The binder covers a lysine-rich helical face of its target, a type II toxin-antitoxin system RelE/ParE family toxin from Actinomycetes, along with a neighboring tyrosine-proline patch and an arginine-bearing loop.

Target sequence: MSAPPFRLRYTREASSILDDLQRPQFEKKRKKVDKARRMLRDQGPAYPGLNSHKFSSLSGPNGEEVWESYVENRTPGAWRIFWIYGPAADEITIISVGPHPDRG

Starting minibinder, 83 residues: SKAKAFLFKLIADYQNGKISIKEFVKRFLGFGYAVDKGEYGLSKKEYIAVLKAAYKEVAAKKNPSKDEKVILDMLENEIDDYE

This is the structural model for those sequences.
């Protein structure tokens, strides 16, 4: 298992969401997402504060196992980062960022 | 307050080696849910004050360990979620 720091890569969907967050009305959410991305990059997925878990409801573009990491703790629809390991051993690809799907 | 006593004991339990940092994170998230359900009778403002008091206590340490930085991060995240 590779050690941090990781190089973060972004799918087209993830990049689009992050671009949307640049709008001033999303400043608070953007700061939370930026903090989570820094922890994932600098400390890695094992960082306890990210509370990372496998997320079986999605697959990566090539069938990769998707993980989720916490952006927000507990609000309804609390935001997560969804990511996969790779493609290189020192890389993490962010698939999406947003509210946890209702799985009730 | 009961909430403050609980949180400070939880931090102390980690610091004294009684629980792991992963267990701290689990119990801290559970504590937040209990606050949201009204089990401690706290207003949002009162909860933020409890969190900030804990943050100040842990941050007073000159060289916090890697795991104590996780505690600070969790407290900051919770404060940000409520502010």
């Amino acid at each position: 298992m590779s050690a941090p720091p990781f190089r973060l890569r972004y799918t087209r969907e993830a990049s689009s969401i992050l671009d949307d967050l640049q709008r001033p009305q999303f400043e608070k959410k953007r700061k939370k997402v930026d903090k989570a991305r820094r922890m994932l990059r600098d400390q890695g997925p094992a960082y306890p504060g990210l509370n990372s878990h496998k997320f079986s409801s999605l697959s990566g573009p090539n069938g990769e196992e998707v993980w989720e990491s916490y952006v927000e703790n507990r609000t309804p629809g609390a935001w997560r980062i969804f990511w996969i390991y790779g493609p290189a051993a020192d890389e993490i690809t962010i698939i999406s960022v947003g509210p946890h799907p209702d799985r009730g | 307050s009961k909430a403050k006593a609980f949180l400070f004991k939880l931090i102390a339990d980690y610091q004294n080696g009684k629980i792991s940092i992963k267990e701290f994170v689990k119990r801290f998230l559970g504590f937040g849910y209990a606050v949201d359900k009204g089990e401690y009778g706290l207003s949002k403002k009162e909860y933020i004050a409890v969190l900030k008091a804990a943050y100040k206590e842990v941050a007073a340490k000159k060289n916090p360990s890697k795991d104590e930085k996780v505690i600070l991060d969790m407290l900051e995240n919770e404060i940000d979620d409520y502010e």

On the target, the lysines are Lys28, Lys32 and Lys35, the patch is Tyr47, Pro48 and Gly49, and the loop includes Glu72 through Thr75. The binder's helix 4 reaches all three areas, while helix 2 meets the patch and the loop. Each step compares a variant with the parent, meaning the best design so far. All structures and all effects on binding are computed, not measured.

## Step 1: Y47R+D73E

Following Y47R+D73E, the complex with the target is predicted to be less stable. In the parent, binder Asp73 on helix 4 forms a salt bridge with target Lys35 and hydrogen-bonds to target Tyr47 while resting against it. The binder's own Tyr47, on helix 3, only grazes target Arg74. The variant has no reliable docked structure. The longer glutamate may spoil the aspartate's geometry, but either mutation could be responsible.

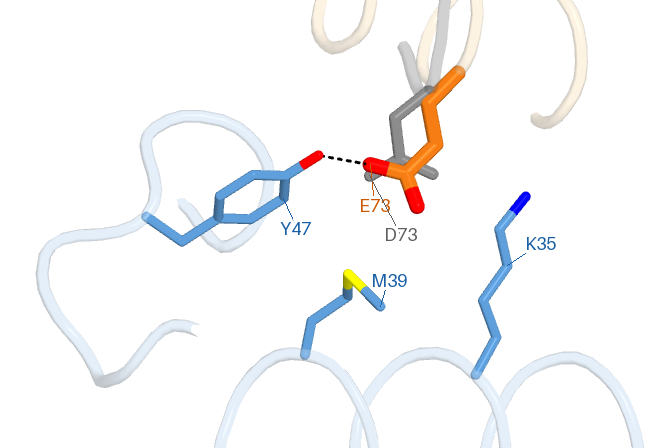
D73E, with the old side chain in gray, the new one in orange, and target Lys35, Met39 and Tyr47 in blue. Each close-up shows one of several predicted models, with close polar atoms joined by dashes; the text follows the consensus of the predictions, so the two can differ.

## Step 2: D73P

D73P seems to diminish predicted affinity, and the binder's placement becomes uncertain. Proline has no carboxylate to offer target Lys35 or Tyr47. It also lacks the backbone NH that a helix uses for hydrogen bonding, so the cost could come from lost contacts, a distorted helix 4, or both.

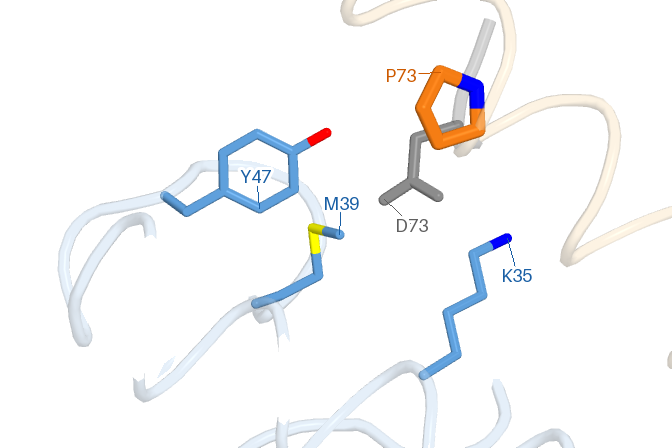
D73P beside target Lys35, Met39 and Tyr47.

## Step 3: D81Y+E83D

D81Y+E83D is computed to be unfavorable for binding. Binder Asp81, on helix 4, pairs with target Lys32 and hydrogen-bonds to the backbone of target Asn73, despite the nearby negative charge of target Glu72. The binder's terminal Glu83 bonds to target Lys28 through its backbone. The variant cannot be placed dependably. Since a backbone bond needs no particular side chain, the tyrosine is the likelier cause, though it is not tested alone.

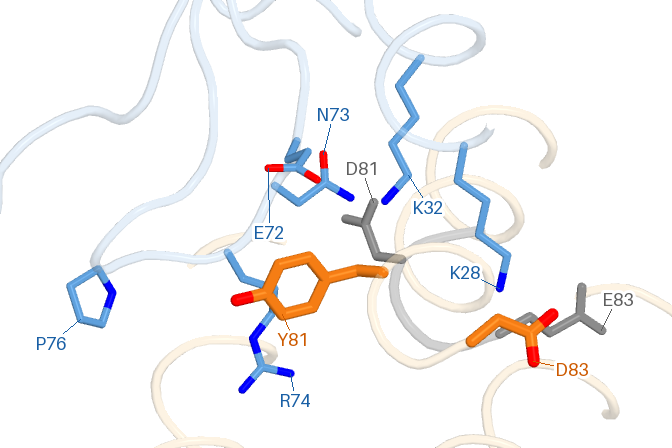
D81Y+E83D with target Lys28, Lys32, Glu72, Asn73, Arg74 and Pro76.

## Step 4: K66S

K66S is expected to leave the design about as good a binder as before. Lys66 on binder helix 4 only brushes target Gln43, and serine makes no lasting contact, so there is probably little to lose. The parent stays as it is.

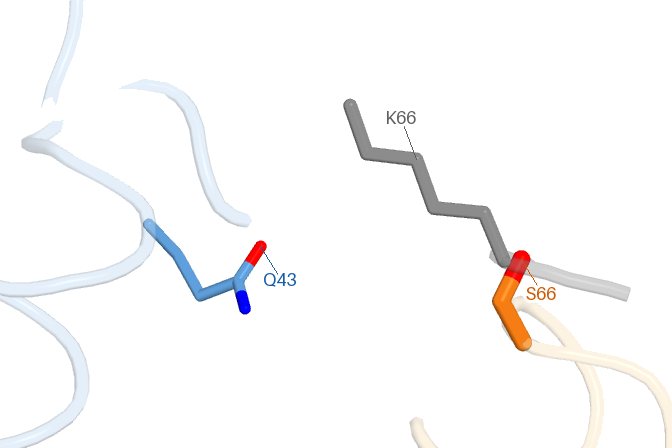
K66S near target Gln43.

## Step 5: M74S

Let's talk about M74S. It hurts predicted binding. Met74 on binder helix 4 lies against target Gly49. Glycine leaves its backbone exposed, and a long, flexible, nonpolar side chain can cover such a spot. Serine is presumably too short and polar, although there is no trustworthy model of its complex to check.

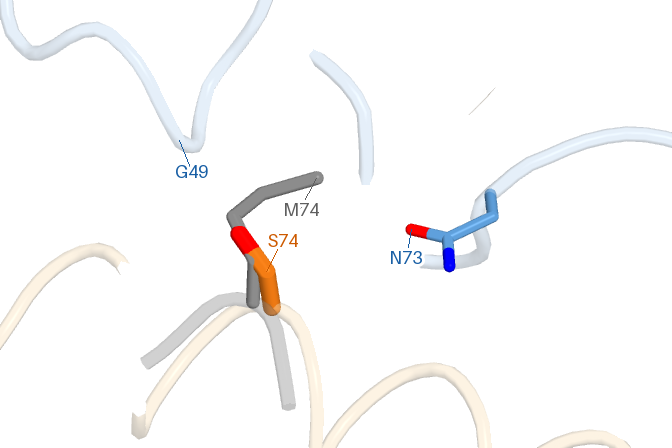
M74S with target Gly49 and Asn73.

## Step 6: E78T

For E78T, predicted affinity is up, by a wide margin. Glu78 on binder helix 4 hydrogen-bonds to target Asn73 and forms a salt bridge with target Arg74. Threonine keeps only the Asn73 bond. Binder Asp36 also loses its salt bridge to Arg74, and binder Tyr82 its hydrogen bond to it. In exchange, Asp36 bonds to the side chain and backbone of target Thr75, and binder Tyr33 settles against that threonine.

A shorter side chain may let the target loop seat better, which would explain how a design can give up salt bridges and still come out ahead. This variant becomes the parent.

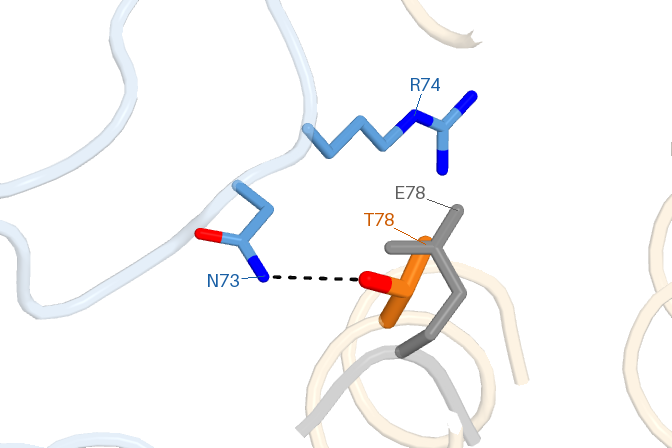
E78T beside target Asn73 and Arg74.

## Step 7: D81P

Following D81P, the modelled complex is far less stable. In this parent, binder Asp81 pairs with target Lys32, nestles against target Glu72 and Arg74, and hydrogen-bonds to the target backbone at Asn73 and Arg74. It thus links the lysine face to the loop. Proline cannot reproduce that chemistry and may also disturb the helix end, and no convincing binding arrangement emerges.

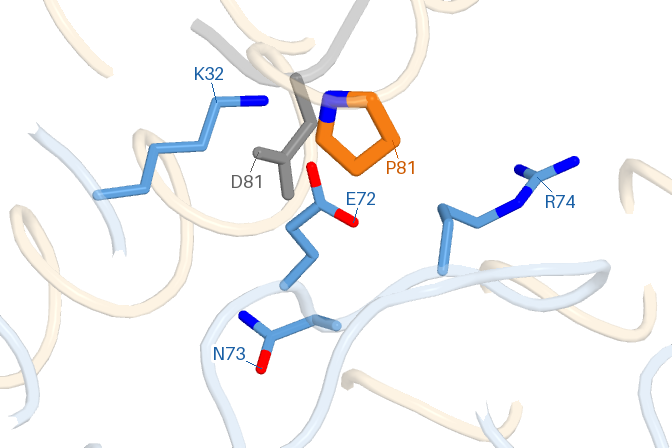
D81P with target Lys32, Glu72, Asn73 and Arg74.

## Step 8: V70S+D80Y

V70S+D80Y appears to lower computed affinity. Both positions are on binder helix 4. Ser70 still touches target Tyr47 and Pro48, as valine does. Tyr80 keeps the backbone bond to target Lys28 and adds packing against target Lys28 and Lys32, while binder Asp81 loses its bond to the backbone of target Arg74. That loss, or serine's poorer match to a nonpolar patch, may outweigh the added packing, but the two mutations cannot be separated.

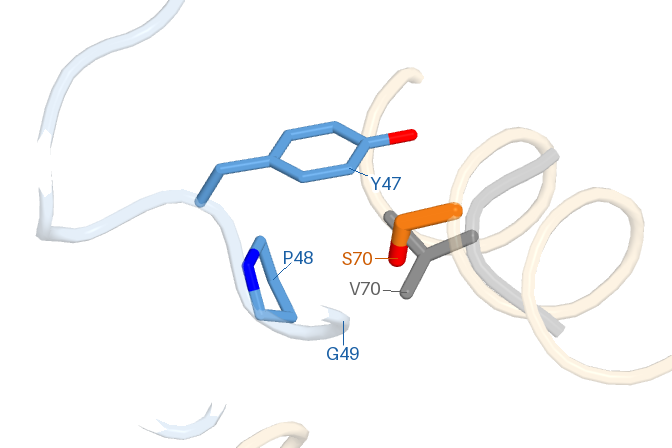
V70S with target Tyr47, Pro48 and Gly49.

## Step 9: V25L

V25L is predicted to be highly unfavorable for binding. Val25 on binder helix 2 fits against target Pro48 and Asn51, whereas leucine retains only Pro48. Farther away, binder Tyr33 leaves target Thr75, and binder Asp81 loses its bond to the backbone of target Arg74. This suggests a snug site where even a modestly larger side chain unsettles the wider interface.

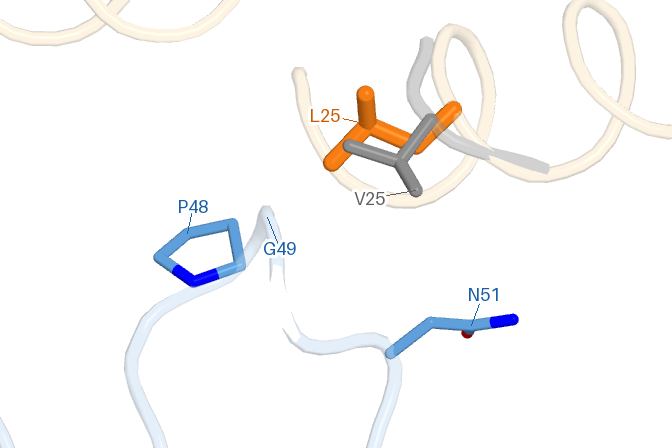
V25L with target Pro48, Gly49 and Asn51.

## Step 10: D36S+E83R

D36S+E83R leaves the design a much weaker binder in the prediction. On binder helix 2, Ser36 gives up the aspartate's hydrogen bonds to target Thr75 and touches target Pro76 instead. Binder Arg83 keeps the backbone bond to target Lys28 but brings positive charge toward the lysines.

Binder Leu29, Tyr33 and Tyr82 gain packing on the target loop, yet binder Asp73 loses its bond to target Tyr47, and binder Asp81 its hold on target Arg74. The new packing apparently fails to compensate, and either mutation could drive the decline.

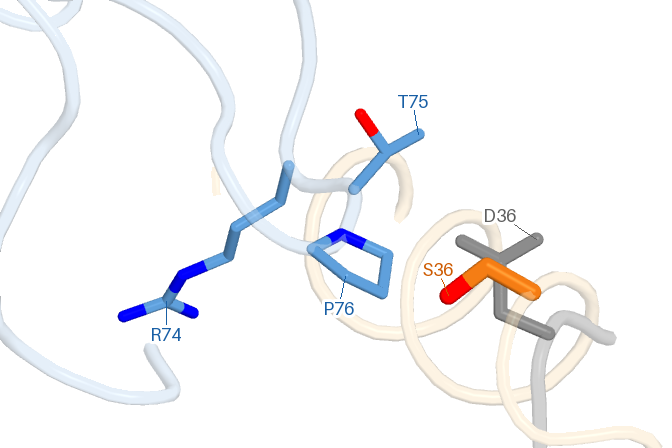
D36S with target Arg74, Thr75 and Pro76.

## Step 11: I21P

Now take I21P. It leaves predicted binding about the same. Both side chains rest on target Pro48, and proline is probably tolerated because this position lies near the start of binder helix 2, where a backbone NH matters less. Binder Leu29 loses contact with target Asn51, and binder Asp36 loses its bonds to target Thr75. The contacts do not explain why this costs so little. The parent is retained.

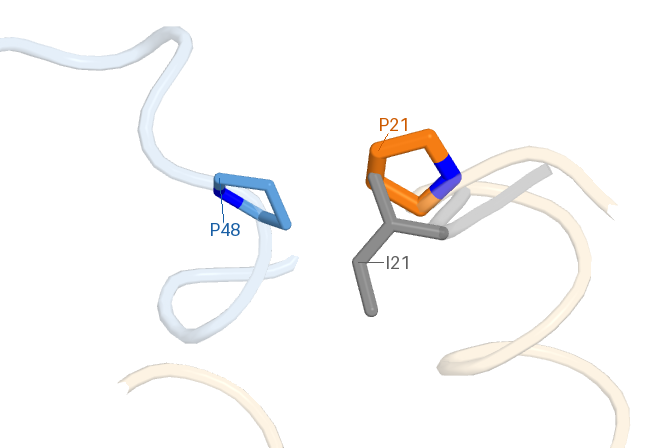
I21P against target Pro48.

## Step 12: D81Q

For D81Q, predicted affinity is sharply down, and the binder has no well-defined position on the target. Glutamine suits helices and can hydrogen-bond, so helix damage alone is an unlikely explanation for the sensitivity of binder position 81. More plausibly, the site needs aspartate's charge for target Lys32 and its short reach for the loop backbone.

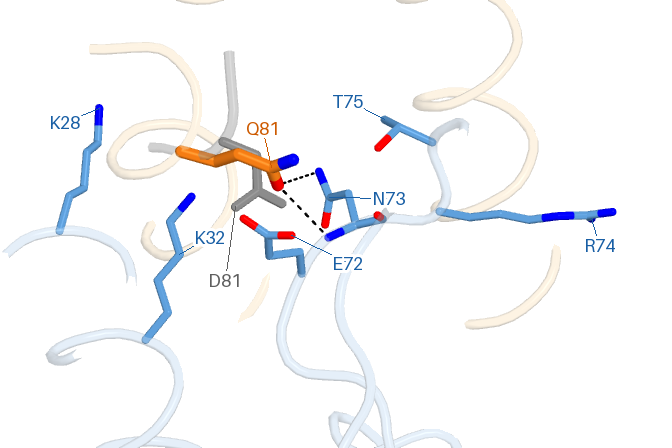
D81Q with target Lys28, Lys32, Glu72, Asn73, Arg74 and Thr75.

## Step 13: K22N+Y33E

Following K22N+Y33E, the complex is predicted to be more stable. Both sit on binder helix 2. Lys22 has no persistent target contact, and Asn22 just reaches target Pro48. Glu33 only skims target Thr75, where the tyrosine lies against it, and binder Asp36 now packs there.

These small changes do not clearly account for the gain. Both mutations make the binder more negative, which may suit this basic surface, but neither can be credited alone. The pair is carried into the new parent.

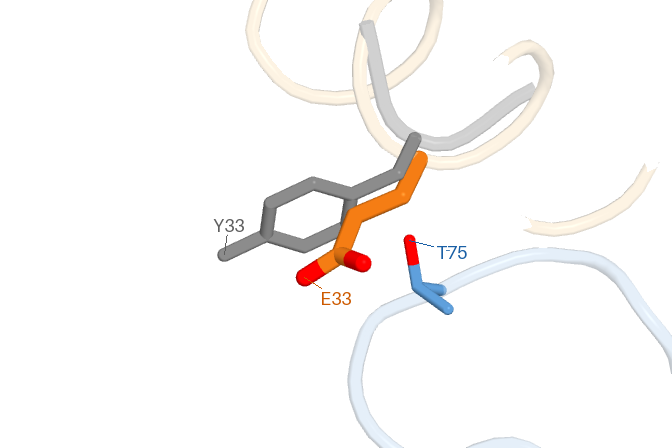
Y33E beside target Thr75.

## Step 14: D80K

D80K seems to cut modelled affinity severely. Binder Asp80 bonds through its backbone to target Lys28. With lysine, only a glancing contact remains and the binder shifts on the target. Repulsion from the target's lysines is a reasonable inference: side-chain charge can matter even where the direct contact uses the backbone.

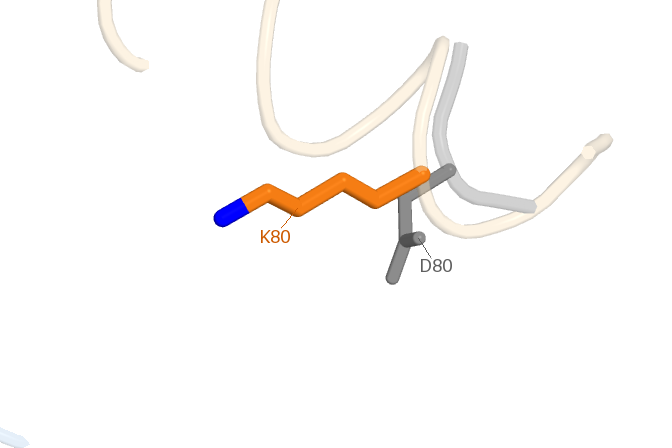
D80K, with the old binder overlaid on the new pose and no target residue close enough to draw.

## Step 15: K44D

K44D is computed to be favorable for binding. Lys44 on binder helix 3 holds a positive charge close to target Arg74, and aspartate forms a salt bridge with that arginine instead. Turning repulsion into attraction likely explains the gain, and this variant becomes the parent.

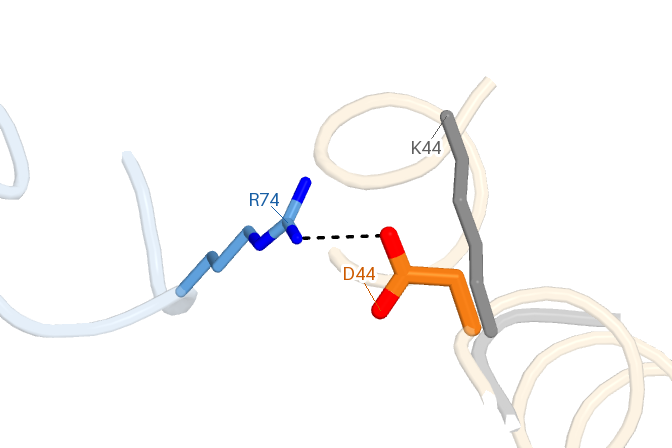
K44D beside target Arg74.

## Step 16: T78Q

T78Q is expected to make the design a far weaker binder. Glutamine still hydrogen-bonds to target Asn73, but the backbone of binder Asp81 loses its bond to target Arg74. Glutamate and glutamine both rank well below threonine here, which points to side-chain length or shape more than charge. Thr78 stays.

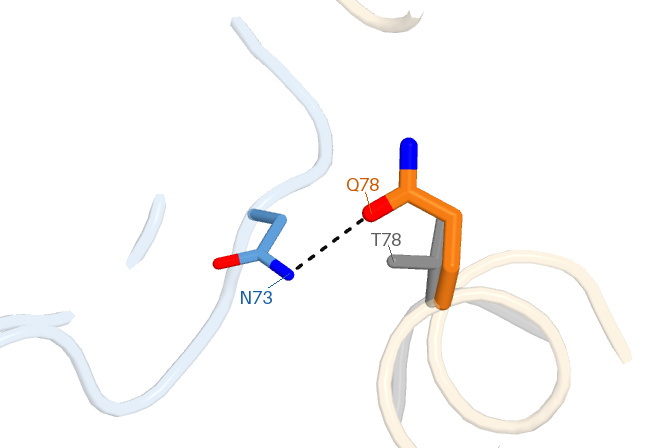
T78Q beside target Asn73.

## The best design and what the target wants

The best design carries K22N+Y33E+K44D+E78T. It ranks far above the start in predicted binding, and its interface is modelled with confidence.

Final sequence: SKAKAFLFKLIADYQNGKISINEFVKRFLGFGEAVDKGEYGLSDKEYIAVLKAAYKEVAAKKNPSKDEKVILDMLENTIDDYE

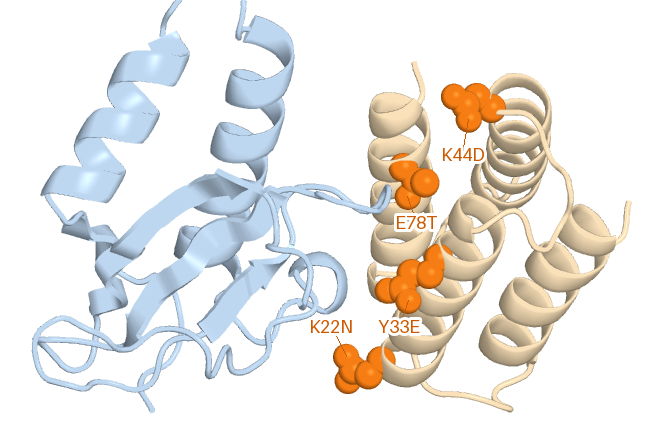
The final complex, with the target in pale blue, the binder in pale orange, and side chains that differ from the start as orange spheres.

The predictions favor acidic binder residues facing the target's positive charges: Asp73 at Lys35, Asp44 at Arg74, and especially Asp81 between Lys32 and the loop backbone. Along the target loop, they favor a compact threonine at binder position 78 beside Asn73. The best design also keeps binder Asp36 at target Thr75, though the evidence for those bonds is mixed.

Over the target's Tyr47, Pro48 and Gly49, the predictions favor closely fitting nonpolar side chains: binder Val25, Met74 and probably Val70. Binder positions 21 and 66 tolerate the substitutions tried. The changes to avoid in the binder are extra length at 25 or 78, a small polar residue at 74, proline at 73, positive charge at 80, and replacement of Asp81.